Q: What is the target, and where does the binder sit on it?

A: It is a BFD-like [2Fe-2S] binding domain-containing protein from Gammaproteobacteria, or possibly one domain of it. The binder, a nanobody, is modelled against a mostly helical surface and the loop at the target's N-terminus. Every structure and outcome here comes from a prediction, with nothing measured in a lab.

Q: Here is the target: MKPDCHTAMIQLIQQARDAFPFGVPEAELCGGKCIGCPKKLLELVDTELCDWETRLEHGEVPKLGDISRLGKLCRNVHRGLKRNGVV

And here is the starting nanobody: EVQLVESGGGLVQAGGSLRLSCAASGFTVSNYLMGWYRQAPGKQRVVVASIDSNGLTDYSNSVKGRFTISRDNAKNTVYLQMNSLKPEDTAVYYCAKVDGASLSEPFNLKFYWGQGTQVTVSS

Co-folded model of the target and the binder:
């Protein structure tokens, strides 16, 4: 398979869906001591993932810059969650 | 194996033009997503232009209408024609091959980079 922007975005979205605990209730995320609101971080990235999944399903081809920006968001969220022991 | 060699950078006056070249070896440029990135001092490396395996091009807003990415498949070379240059275009310009999402560095694209070529635009 030759890489293109569509494939790269799908792979990135899959990595995020595999890595982030979107289904975990807020009470279980923090253990009572949160730093930086992990629930808000998960909501932020989930919104962007859903948006791109919808756009891809409707045939939109992402730009290289779009992929890079989503990647940066995912890395930032992952760092925040790691600080709280969520990931 | 995979090598990208940029050339064509230099010093140019504002309003001038430069053409950057990226000679590739170890792979066929027309089979991959190729891009030009730039890094100004103290700033992050950012995408400037890209061309995918289907020939579809894209540009950052700051260069759209002034820069043109192209390729010559016979020479296995990617070009960046830069017109109407501004002092804000001053940066090290890198050619990139993009292999999709990285398996070893999650949430990153897998890049192969050239060594870069300096472009300096004087006012």
């Amino acid at each position: 398979m030759k890489p293109d922007c569509h494939t790269a975005m799908i792979q990135l979205i899959q990595q995020a869906r595999d890595a982030f605990p979107f289904g975990v209730p807020e009470a279980e995320l923090c253990g009572g001591k949160c730093i930086g609101c992990p629930k808000k971080l998960l909501e932020l990235v989930d919104t962007e993932l859903c948006d791109w999944e919808t756009r891809l399903e409707h045939g939109e081809v992402p730009k290289l810059g779009d992929i890079s920006r989503l990647g940066k968001l995912c890395r930032n969220v992952h760092r925040g969650l790691k600080r709280n022991g969520v990931v | 194996e995979v090598q990208l060699v940029e050339s064509g950078g230099g010093l140019v006056q504002a309003g001038g033009s430069l053409r950057l070249s990226c000679a590739a070896s170890g792979f066929t440029v027309s089979n991959y997503l190729m891009g030009w990135y730039r890094q100004a001092p103290g700033k992050q490396r950012v995408v400037v232009a890209s061309i995918d395996s289907n020939g579809l091009t894209d540009y950052s807003n700051s260069v759209k209408g002034r820069f043109t990415i192209s390729r010559d498949n016979a020479k296995n070379t990617v070009y960046l024609q830069m017109n109407s240059l501004k002092p804000e275009d001053t940066a090290v310009y890198y050619c990139a091959k993009v292999d999709g999402a990285s398996l070893s560095e999650p949430f990153n694209l897998k890049f192969y980079w050239g060594q870069g070529t300096q472009v300096t635009v004087s006012s």

Numbering runs sequentially along each chain, not by an antibody scheme. What does the first round's substitution, N108Y in the binder's CDR3, do?

A: It performs on a par with the start, which remains the working design. Asparagine and tyrosine both lie against target R75 and hydrogen-bond to it, so the ring appears to do the same job.

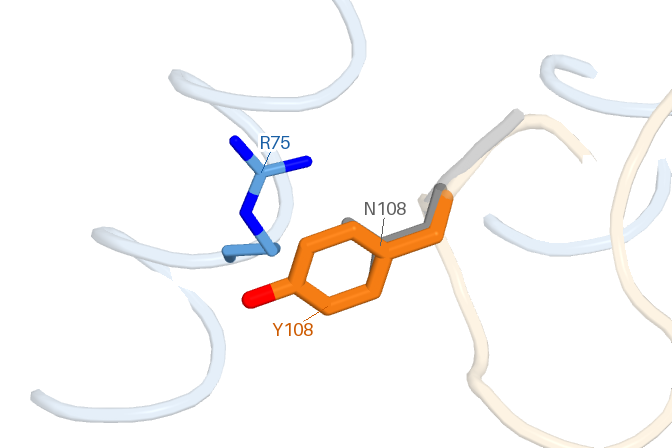
N108Y beside target R75, with the old side chain in gray, the new one in orange and target residues in blue. The close-ups each come from a single predicted structure, whose polar contacts are dashed; the discussion ignores those that don't recur across predictions.

Q: What about L103K, also in CDR3?

A: It outperforms the start in silico by a wide margin and is carried forward. Leucine has no consistent target contact, and lysine only grazes target Q15. Elsewhere, binder D52 nears the like-charged target D4, and binder F107 leaves target L12. These contacts don't explain the gain.

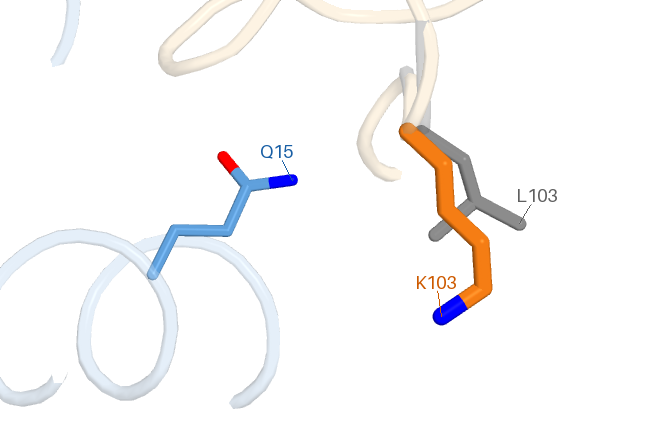
L103K shown with target Q15.

Q: How does threonine fare at 108, as N108T?

A: The calculation strongly disfavors it. Threonine still rests against target R75 but loses the hydrogen bond. Since asparagine and tyrosine both make that bond, threonine's hydroxyl may sit too near the backbone to reach.

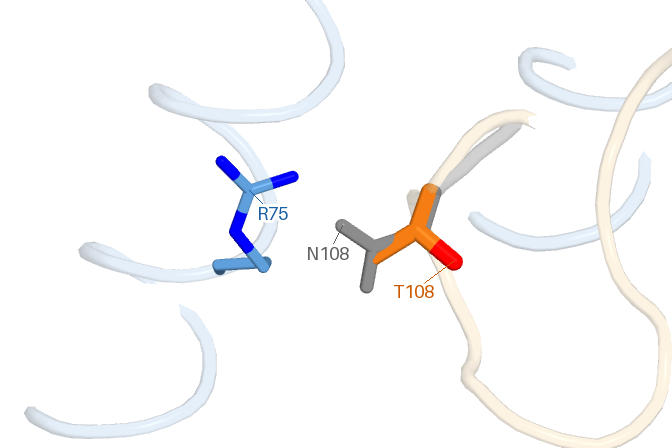
N108T shown with target R75.

Q: And N54K, in CDR2?

A: It underperforms the working design in silico. Asparagine only skims target M1, K2 and P3, whereas lysine packs against them and hydrogen-bonds to the M1 backbone. However, binder S50 comes off target L64, and binder D58 loses a salt bridge to target K63. The new hold on the chain's end may cost more than it brings.

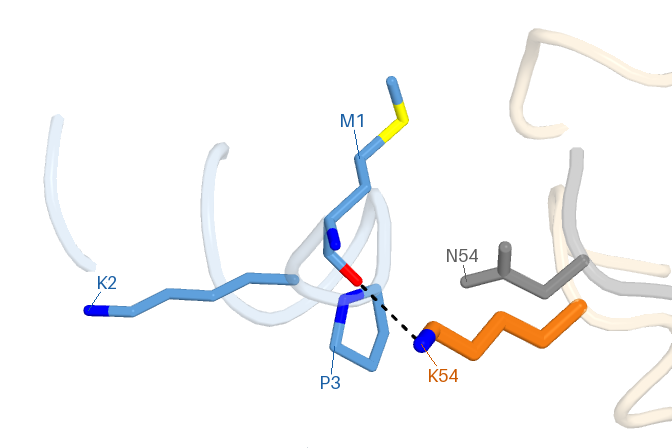
N54K with target M1, K2 and P3.

Q: What happens with N108G?

A: It is heavily disfavored, and the nanobody can no longer be placed with confidence. Glycine removes the side chain that met target R75 and may loosen the loop, though there is no reliable structure to confirm either explanation.

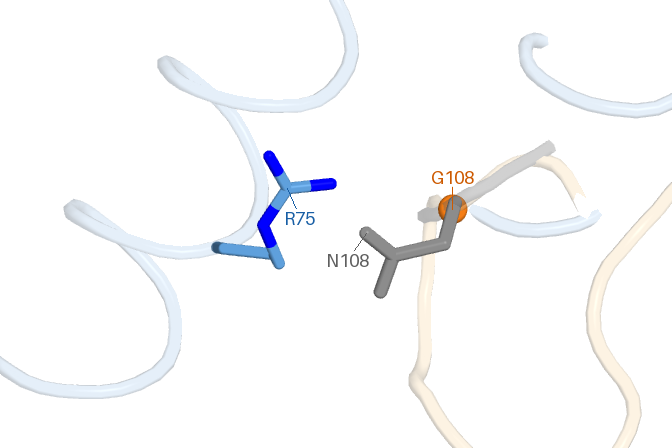
The site of N108G, with target R75.

Q: What does S53R do in CDR2?

A: This substitution underperforms in silico. Serine hydrogen-bonds to target D4 through both backbone and side chain. Arginine instead lies along target M1 and P3 and bonds to the K2 backbone. A small hydroxyl paired with the aspartate seems the better fit.

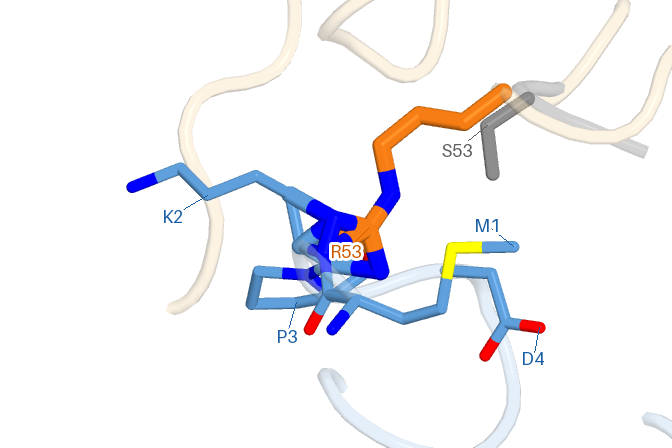
S53R with target M1, K2, P3 and D4.

Q: How does the round with V98F, in CDR3, turn out?

A: The calculation favors it, and it joins K103 in the working design. Valine has no stable contact at this stage, while phenylalanine reaches target P3, D4, A8 and L64, probably filling a largely nonpolar hollow. Binder Y32, A101 and F111 also gain packing on that patch, although A101 gives up a backbone hydrogen bond to target Q11.

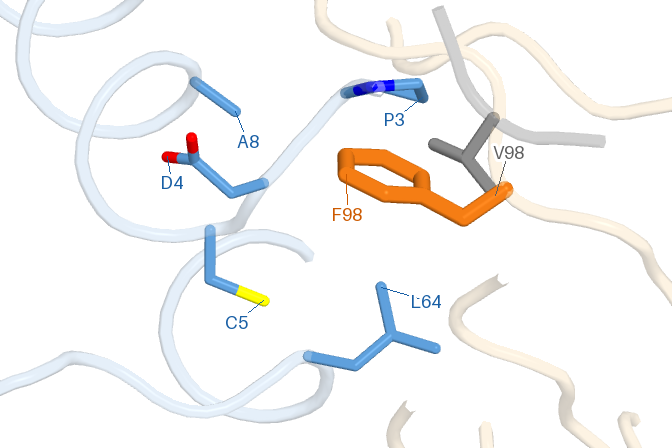
V98F with target P3, D4, C5, A8 and L64.

Q: And next door, D99P?

A: It underperforms badly in silico, yielding no dependable model of the complex. Aspartate only brushes target P3, so the trouble may lie in the loop's shape, which proline's ring restricts.

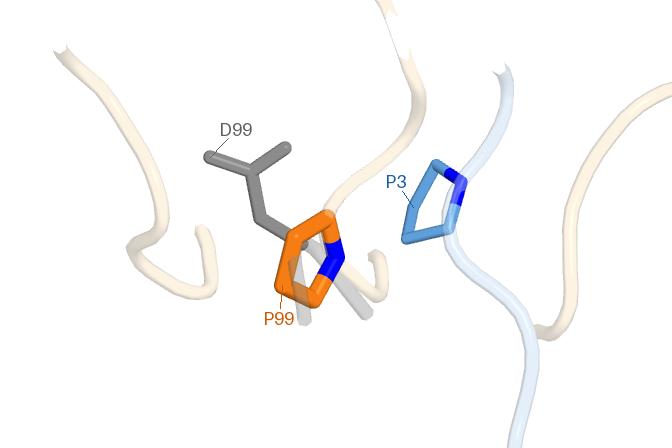
D99P overlaid on the earlier design's pose, with target P3.

Q: What about D99V?

A: It is disfavored, though less severely. Valine has the same glancing contact with target P3 as aspartate, so the interface offers no explanation. Both results suggest that aspartate helps CDR3 hold its shape.

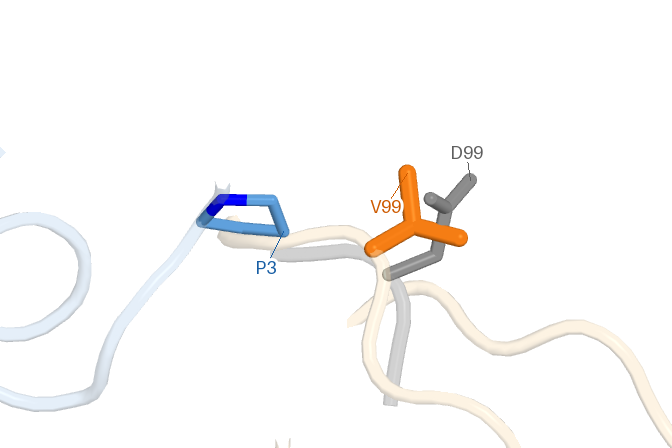
D99V shown with target P3.

Q: In CDR1, what comes of L33I?

A: It outperforms the working design in silico and is kept. Isoleucine retains leucine's packing against target L64 and adds target D4. Binder V47 also gains target G65 and S68, and binder L56 meets target K63. Branching nearer the backbone may let this face of the nanobody settle more closely.

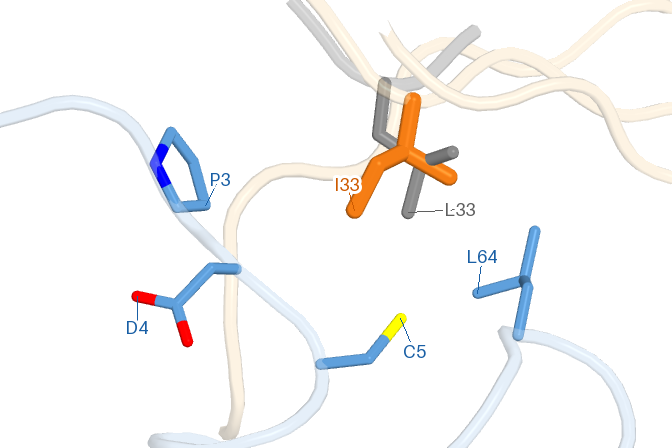
L33I with target P3, D4, C5 and L64.

Q: What if position 103 returns to leucine, with K103L?

A: The calculation sees little difference, so lysine stays. Both residues only skirt target Q11 and Q15, although with leucine binder F98 loses target D4. Lysine's earlier advantage apparently depends on the surrounding sequence and fades with F98 and I33 present.

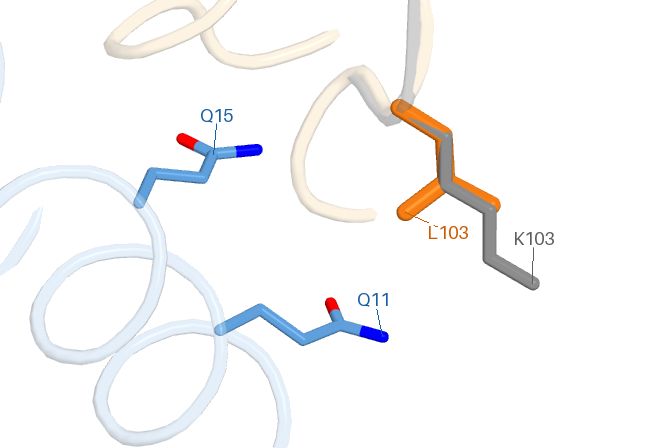
K103L with target Q11 and Q15.

Q: And the reversal F98V?

A: That is strongly disfavored. Phenylalanine now touches target P3, D4, C5, A8, L64 and I67, while valine scarcely reaches P3. Binder framework residue Y37 also loses its packing with target L64 and its hydrogen bond to S68. This supports the idea that the ring anchors the nanobody between two stretches of the target.

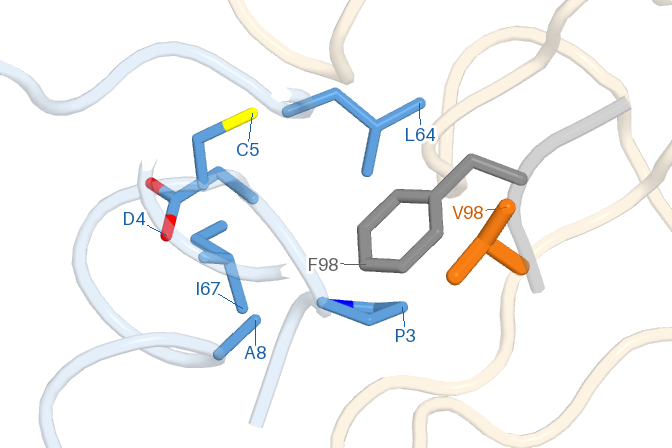
F98V with target P3, D4, C5, A8, L64 and I67.

Q: How does G100P fare in CDR3?

A: It underperforms in silico by a large margin. Glycine hardly meets target P3, and proline packs against both P3 and A8. But binder F98 loses P3, while binder Y32 and V47 lose target K2 and S68, respectively. Proline may crowd its neighbours or forbid a bend that glycine allows.

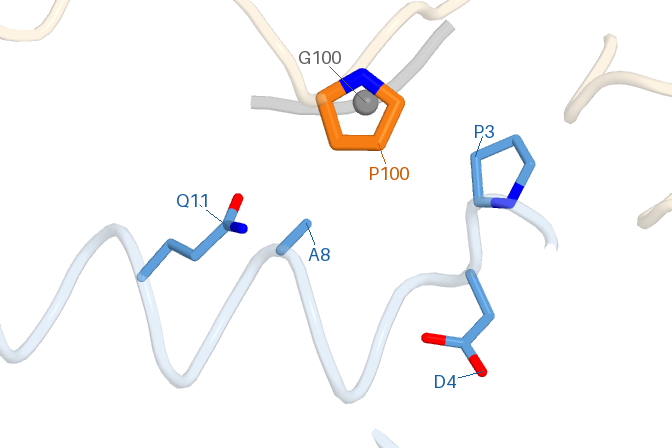
G100P with target P3, D4, A8 and Q11.

Q: And one residue along, A101P?

A: The calculation disfavors it. Alanine and proline both sit against target A8 and Q11, but binder F98 slips off target D4 and C5, and binder Y37 off target L64. A stiffer backbone here probably shifts the phenylalanine.

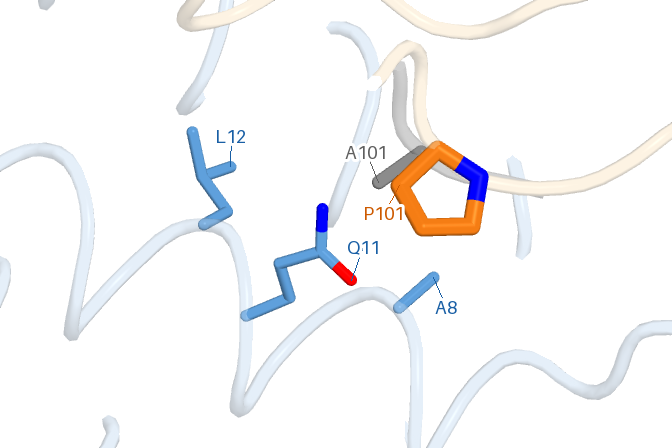
A101P with target A8, Q11 and L12.

Q: What does L109H do, further along CDR3?

A: It sharply underperforms the working design in silico. Leucine spans target L12, I67 and S68, whereas histidine keeps only I67. Binder F98 also loses target D4, C5 and I67. A flat, polar ring seems poorly suited to this mostly hydrophobic spot.

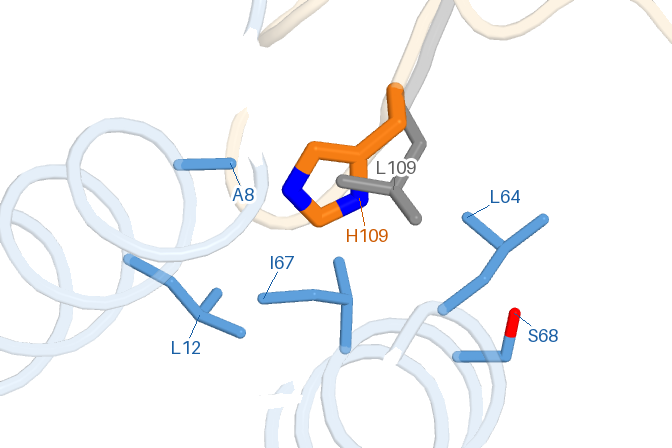
L109H with target A8, L12, L64, I67 and S68.

Q: And S102N, in the same loop?

A: It comes out about level, and serine stays. Both residues hydrogen-bond to target Q15 through their backbone, which may be why this change of side chain matters little.

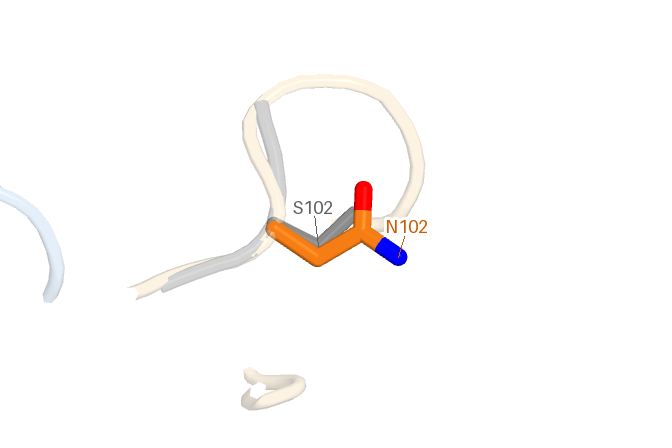
S102N, with no target residue near enough to be drawn.

Q: Which design stands best overall?

A: The one carrying L33I, V98F and L103K, which far outperforms the start in silico and has a confidently predicted interface. Its sequence is: EVQLVESGGGLVQAGGSLRLSCAASGFTVSNYIMGWYRQAPGKQRVVVASIDSNGLTDYSNSVKGRFTISRDNAKNTVYLQMNSLKPEDTAVYYCAKFDGASKSEPFNLKFYWGQGTQVTVSS

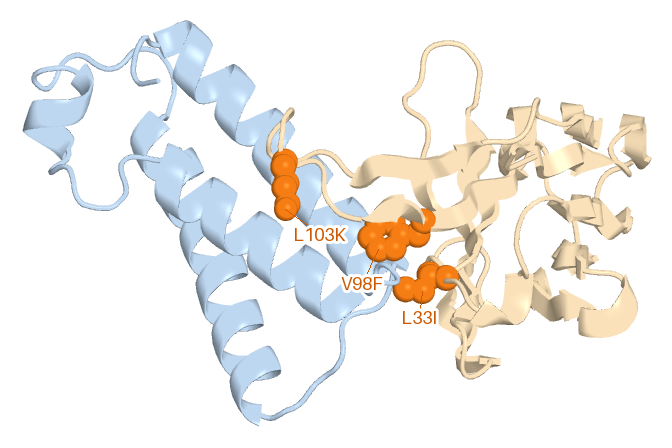
The whole final complex, with the target in pale blue, the binder in pale orange and side chains that differ from the start as orange spheres.

Q: So what does this target want from a binder?

A: The predictions favor hydrophobic CDR3 side chains: an aromatic ring at 98 between the target's N-terminal region and L64 and I67, and leucine at 109 against target L12 and I67. Binder F107 covers a broad patch that includes target Q15, F20 and R75, though no substitution tests it. Isoleucine is preferred to leucine at 33, joining binder Y37, S50 and F111 around target L64.

Among polar positions, the predictions favor serine over arginine at 53. At 108, the early rounds favor a side chain able to hydrogen-bond to target R75, although that contact is not evident in the final model. Positions 102 and 103 tolerate the alternatives tried in the final design. The calculation argues against proline at 99 through 101, valine at 98 or 99, histidine at 109, threonine or glycine at 108, and long basic side chains at 53 or 54.